Engineer: The target is an actinomycete sugar 3,4-ketoisomerase QdtA cupin domain-containing protein.

Target sequence: MAERTFPVHRDDRGELLVVEGDELEFPIRRVFTVVGRAGGAPRGGHRATCTELIVLVCGSATVTLGRAGTPDAVRVLEKPGDSVTIASGDHVDYQLDGAHSVVAVLCDEPYRSPS

Starting nanobody, numbered sequentially along the chain: QVQLQESGGGLVQAGGSLRLSCAASGSSISSYTIGWYRQAPGKEREFVAGIFVTGTTYYADSVKGRFTISRDNAKNTVYLQMNSLKPEDTAVYYCAVKDPSIEFGYIDDEDAYIYWGQGTQVTVSS

Folding the sequences together gives this model.
């Protein structure tokens, strides 16, 4: 289950997914998107060095958080706006269901290479 | 640096099982994504299975349901349990460590793997 669902507004012109920065517990310093591919291979496997808010834009995705090879949580994002927050120190991987699936990731720090 | 050594290969009849081990030294595997690859004679090396630090596993379609990857951090070793073996599984099997600096690499992207073992031969007879 997603932790929180951000609002999506729909009308004749399309859909608008909204994340208001002032409603977050952290400042947004970086935004990137992850687009899936056919076959749904997972990607990532990195250790978060900052807060990462992952928001489903379209399609569906599974986000797995864990430490030392034991997953602490599996979050399934099923509709636009579904989200999960990754804490610093967690390992995270993303499994997006096909090339139509997209997540946006909002971070409170700029990218740093792992050391 | 991490060094990897595979073991457990051998000759087995079709329908049989083998368990490969990938023993690591020089660094703990608990912080790394580990993959298994194989290369049959005359073919390109191909992804078999991988395991993220989170415990997420992923398998090539050709082995899904028959092979299981697992990790034992206390022994610093990753295993590939291979059941219901077929002659098509005949290959040299390699384990490898994914480059942790590649933040968003796919688990099956061979170019993302930086430390490779020497390989162990698996031969499945008819």

Analyst: Every structure and binding outcome here is computed, with nothing measured.

Engineer: What does T56V/K98P/F104E/I107F do to the nanobody?

Analyst: It is expected to reduce affinity sharply, and no reliable complex emerges. In the starting design, CDR2's T56 hydrogen-bonds to target D93, while CDR3's K98, F104 and I107 bond to the target's P42–G44 backbone. Valine and proline lack the original side-chain donors, but no single change can be blamed.

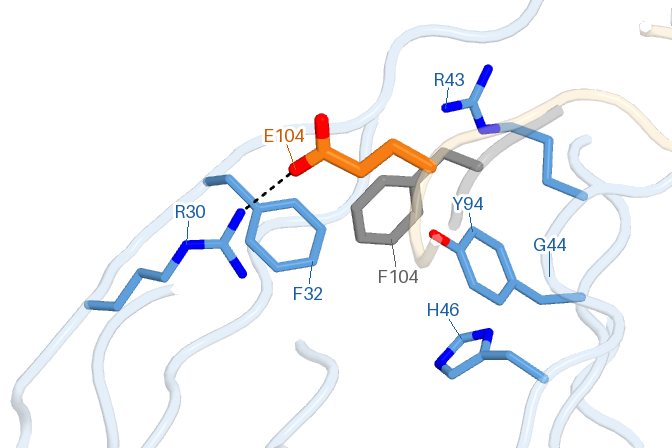
F104E near target F32, R43 and H46, with the old side chain gray, the new one orange and target residues blue. These views use one predicted model apiece and draw its polar contacts as dashes; the text follows the consensus of the predictions, so the two can differ.

Engineer: How about Y58T/F104M/I107L?

Analyst: The expected affinity falls. In CDR2, the smaller T58 keeps target P42 but loses A41. M104 trades target H46 for V34 and Y94, and L107 loses isoleucine's backbone bond to P42. New contacts with target G45 and R47 apparently don't compensate.

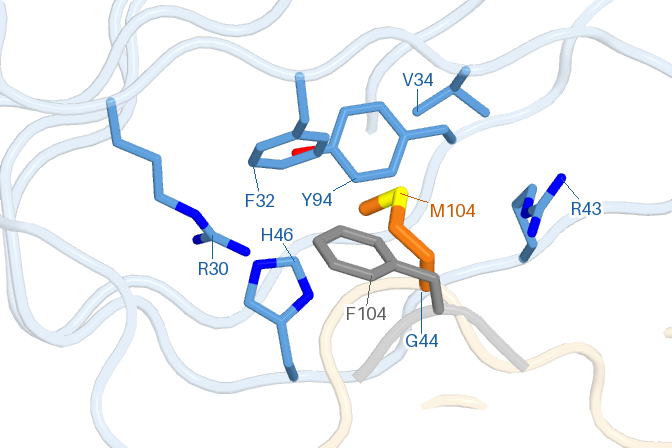
F104M among target F32, V34, H46 and Y94.

Engineer: And F52H/T56E/E103Q/G105S?

Analyst: A large reduction in affinity is expected, with no dependable pose. The binder's F52 normally lies across target P42–G45 and D93, and histidine is smaller and more polar. E56 could also be repelled by D93, though four simultaneous changes leave the cause open.

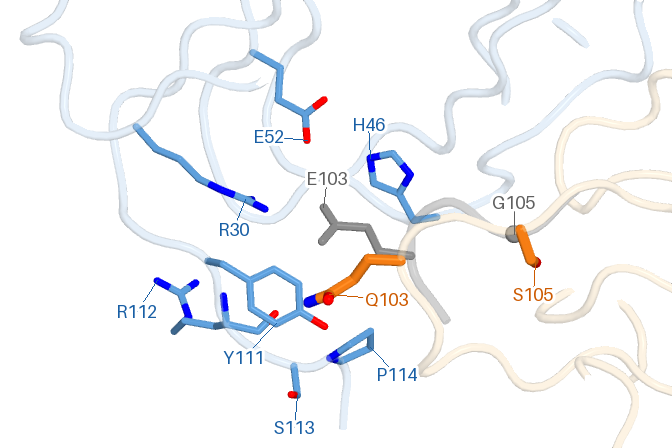
E103Q and G105S, laid onto the earlier design's pose, near target R30, H46 and E52.

Engineer: What about T56R alone?

Analyst: That is expected to reduce affinity. Arginine turns threonine's hydrogen bond with target D93 into a salt bridge and adds bonds to T64 and Q95, while the binder's T54 loses target G66 and V92. The long side chain may unsettle CDR2, but the contacts don't clearly explain the loss.

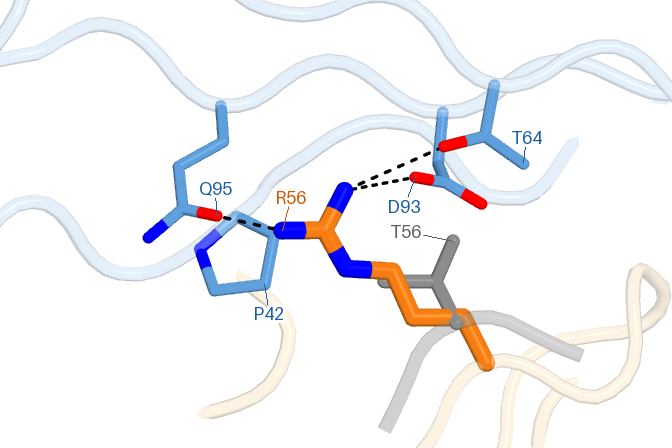
T56R beside target P42, T64, D93 and Q95.

Engineer: How does Y58R/G105Y/D108S fare?

Analyst: It is expected to reduce affinity greatly, and its placement is uncertain. The mutant removes the Y58 ring from target A41 and P42, enlarges a glycine that bonds to target G44, and gives up D108's salt bridge with target R37. Their shares can't be separated.

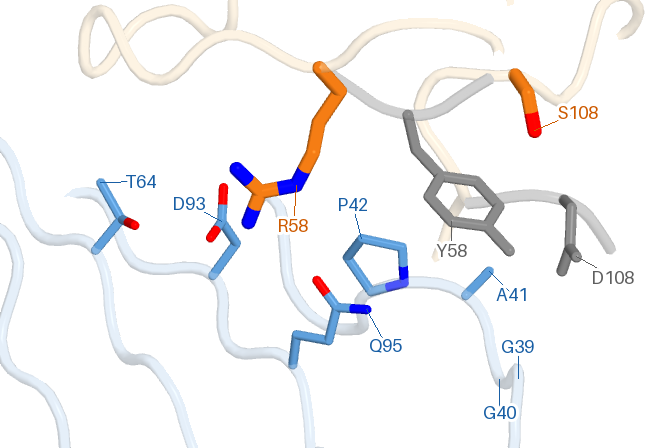
Y58R and D108S with target G40, A41 and P42.

Engineer: Suppose we take T56F/F104I/Y106P.

Analyst: Expected affinity drops steeply, without a credible complex. F56 cannot hydrogen-bond to target D93, and I104 replaces the ring touching target F32 and H46. Proline at 106 removes the tyrosine lying along target R37, A41 and R43, and may distort CDR3.

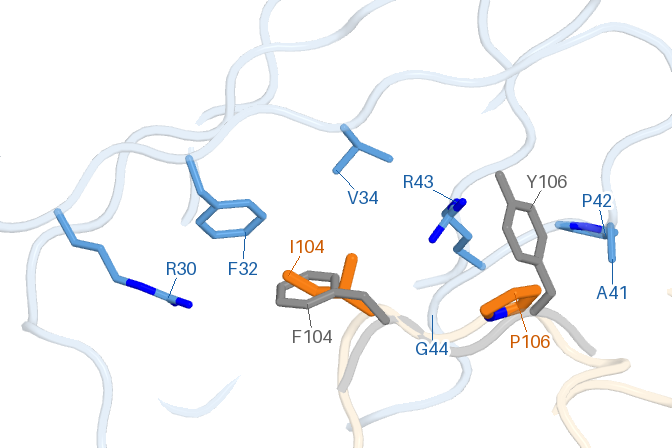
F104I and Y106P near target F32, A41 and R43.

Engineer: What happens with P100E?

Analyst: Affinity is expected to stay about the same. This CDR3 proline only grazes target P114, and glutamate finds no lasting partner. The starting design remains the incumbent.

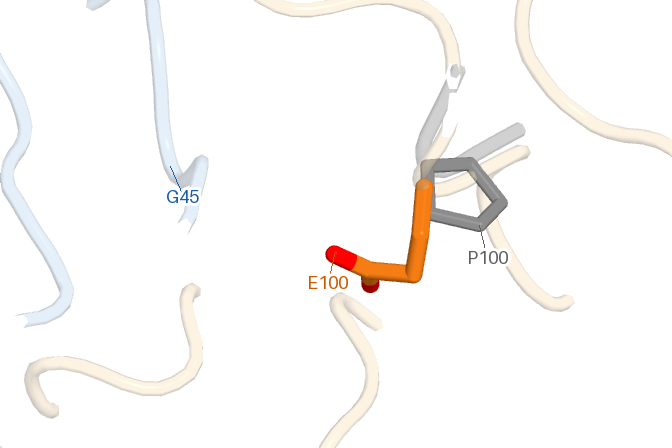
P100E with target G45.

Engineer: And F52N/T54N/F104P/Y106W?

Analyst: This mutant is expected to reduce affinity. N52 bonds to target D93 but abandons phenylalanine's contacts along P42–G45. N54 loses threonine's bond to D93 and keeps only target T64, while P104 loses target F32. W106 gains target V34 but loses R37 and the hydrogen bond to R43.

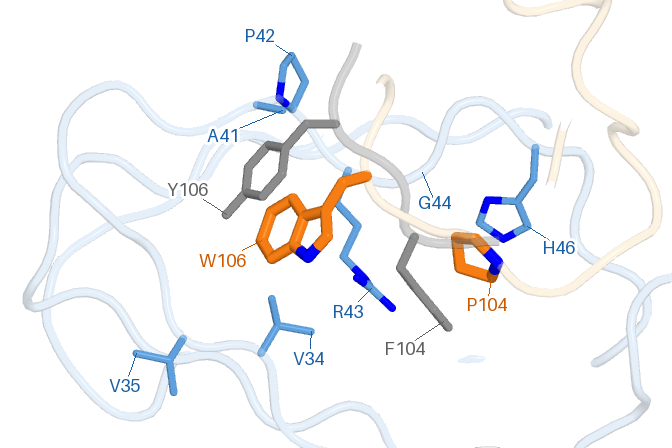
Y106W and F104P near target V34, R43 and H46.

Engineer: What does T54G/S101A/F104Y/Y106E give?

Analyst: It is expected to enhance affinity and becomes the incumbent. E106 forms salt bridges with target R37 and R43, where tyrosine offered no charge. A101 rests more closely against target P114, and Y104 keeps its backbone bond to R43. G54 surrenders threonine's bond to D93, but the binder's V53 and CDR1's T33 gain bonds to the target's G45 backbone. Charge pairing is a plausible cause, though it isn't isolated.

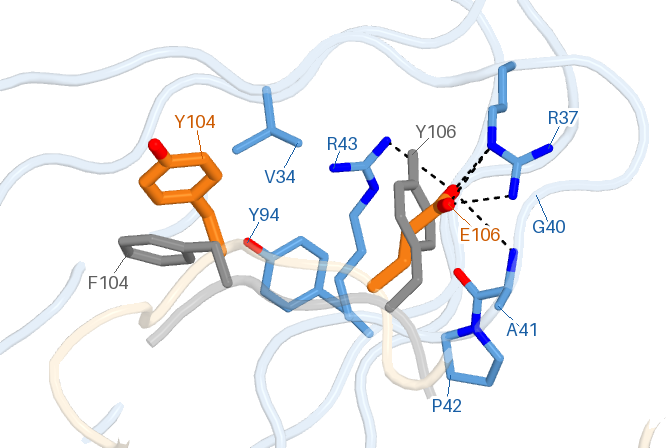
Y106E and F104Y near target V34, R37 and R43.

Engineer: What if G105S is added to that?

Analyst: Expected affinity rises, so the serine is carried forward. Glycine's backbone bond to target G44 gives way to light contact with P42–G44. The binder's V53 gains target H46, while E103 loses its backbone bond there. These contacts don't account for the gain, although serine might usefully stiffen the loop.

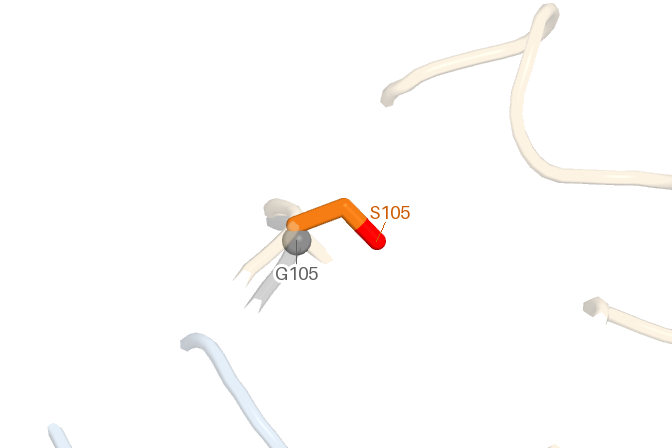
G105S, with no target residue close enough to draw.

Engineer: How about A101S/Y104F/S105G/E106Y?

Analyst: It is expected to reduce affinity substantially. These reversals leave T54G as the only difference from the start. Y106 forfeits both salt bridges, S101 loses target Y111, and V53 leaves target G45 and H46. So glycine at 54 alone doesn't reproduce the incumbent's predicted advantage.

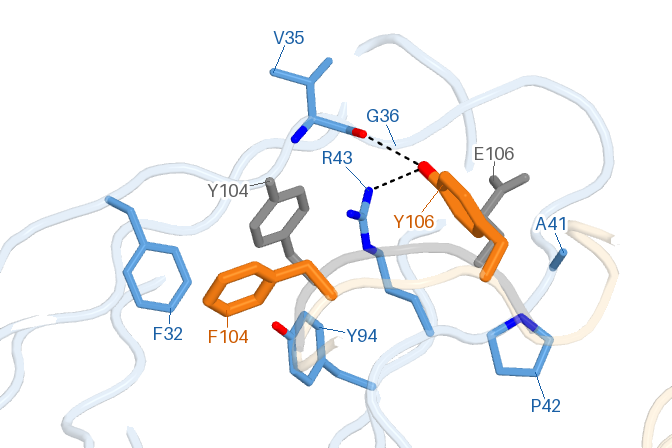
E106Y and Y104F near target F32, A41 and R43.

Engineer: What comes of F52S/V53W/E103Y?

Analyst: A severe loss of affinity is expected, and the model can't settle on a pose. Serine removes F52's broad contact, and tryptophan may crowd V53's place against target G45, H46 and H91. Y103 also cannot keep the salt bridge that E103 now makes with target R30.

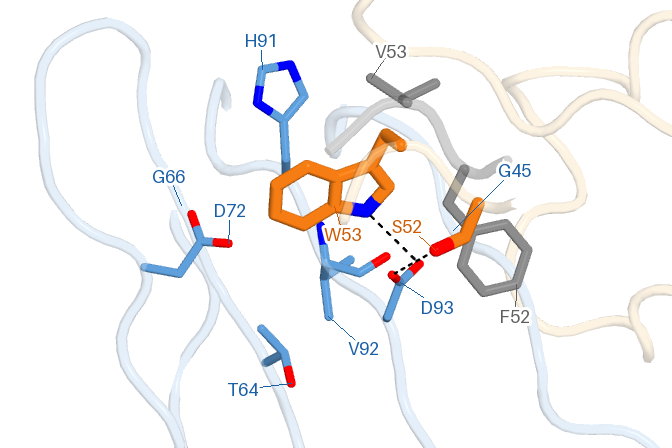
V53W and F52S near target G45, H91 and D93.

Engineer: And T33N/F52Y/P100M/Y104L?

Analyst: That is expected to reduce affinity heavily, leaving no trustworthy complex. It alters T33's bond to target G45, P100's contact with P114 and Y104's with V34. Tyrosine's hydroxyl might not fit where F52 meets the target backbone, but that isn't tested separately.

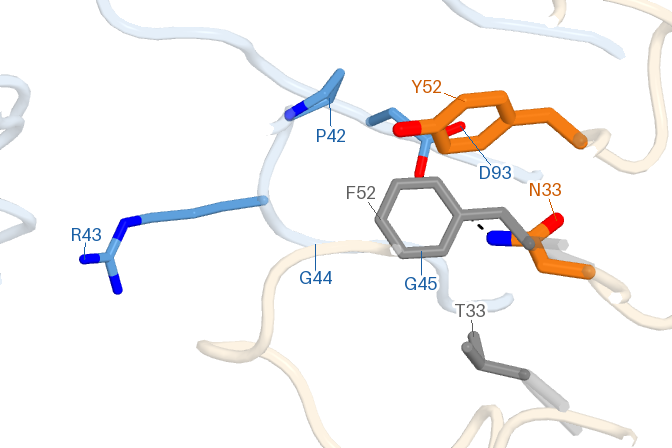
F52Y and T33N beside target P42–G45 and D93.

Engineer: What about P100D/I102D/D108S?

Analyst: It is expected to enhance affinity, and all three changes join the incumbent. The contacts say little about why. D100 only brushes target H46 and P114, and D102 brushes G44 and H46, where isoleucine had no stable partner. S108 replaces an aspartate that by now hardly reaches target R37. Added negative charge may suit this arginine-rich surface, although P100E alone was predicted to be neutral.

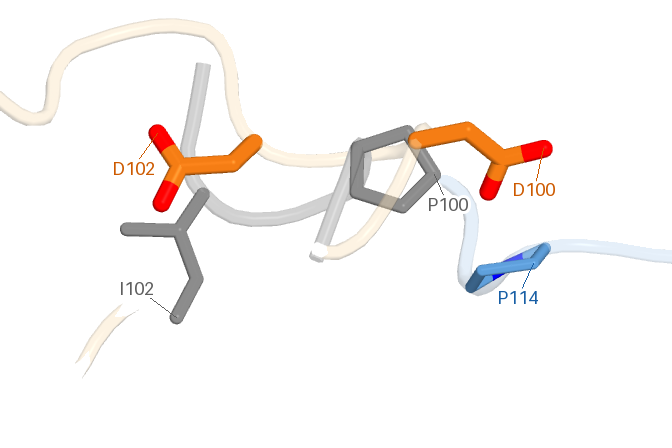
P100D and I102D with target P114.

Engineer: How does G54T/A101S/S105G/E106Y compare?

Analyst: Expected affinity is far lower. T54 regains its bond to target D93, but Y106 loses the salt bridges, S101 loses the bond to target Y111, and T33 and V53 release target G45. Both mutants that restore S101, G105 and Y106 fare badly, which suggests that this CDR3 group matters.

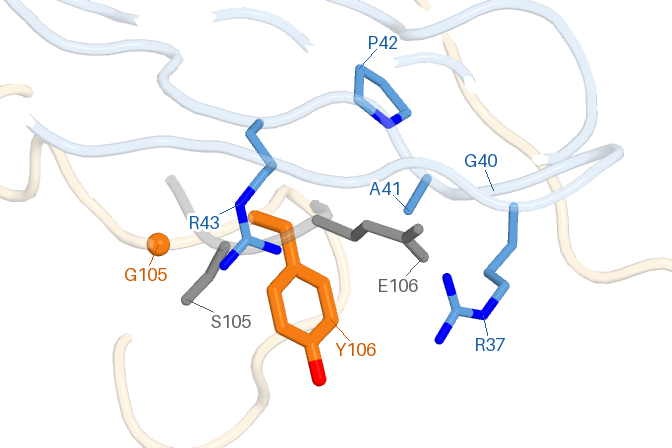
E106Y and S105G near target R37, A41 and R43.

Engineer: And S105F by itself?

Analyst: It is expected to reduce affinity. In the incumbent, S105 makes a backbone bond to target G44, whereas phenylalanine merely skims P42–G44. Since G105S lost that same bond and still improved the prediction, excess bulk is the likelier explanation.

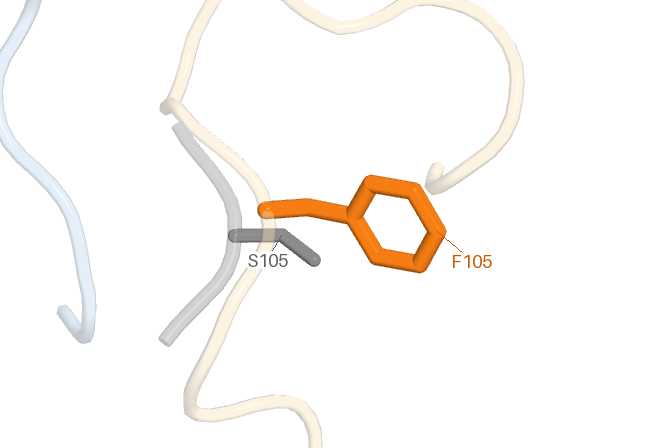
S105F, with no target residue near enough to show.

Engineer: What does T33Q/F52N/T56Y/A101L do?

Analyst: It is expected to reduce affinity drastically, with no convincing docked structure. Larger side chains replace three small residues that bond to target G45, D93 and Y111, and F52's ring is gone. Any of these could contribute.

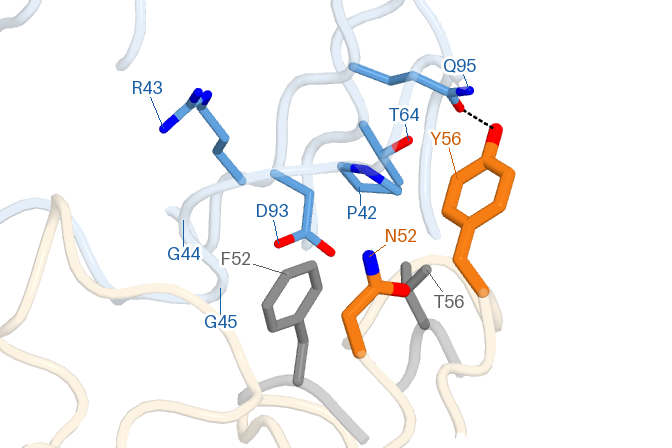
F52N and T56Y near target P42–G45, T64 and D93.

Engineer: Which design comes out best overall?

Analyst: The one carrying T54G/P100D/S101A/I102D/F104Y/G105S/Y106E/D108S. It has a confidently modelled interface and is expected to enhance affinity greatly over the start.

Its sequence is: QVQLQESGGGLVQAGGSLRLSCAASGSSISSYTIGWYRQAPGKEREFVAGIFVGGTTYYADSVKGRFTISRDNAKNTVYLQMNSLKPEDTAVYYCAVKDDADEYSEISDEDAYIYWGQGTQVTVSS

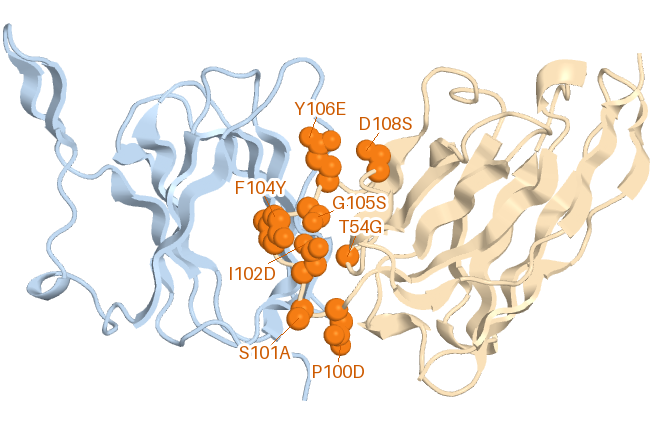
The whole final complex, with the target pale blue, the binder pale orange and side chains that differ from the start as orange spheres.

Engineer: So what does this target want from a binder?

Analyst: The predictions favor a binder that follows the target's P42–G45 backbone, hydrogen-bonding through T33, V53, K98, Y104, S105 and I107. They favor aromatic rings at binder positions 52 and 58 against the target's A41–G45 stretch, and a compact hydroxyl at 56 for target D93. Glutamate at 106 suits target R37 and R43, and glutamate at 103 pairs with R30 despite lying near the target's E52. Small residues fit at 54, 101 and 105, and aspartates are accommodated at 100 and 102.

They disfavor arginine at 56, a bulky ring at 105, and combinations that replace F52 or remove the charge at 106. Only the preferences at 56 and 105 rest on single changes, so the rest are less certain.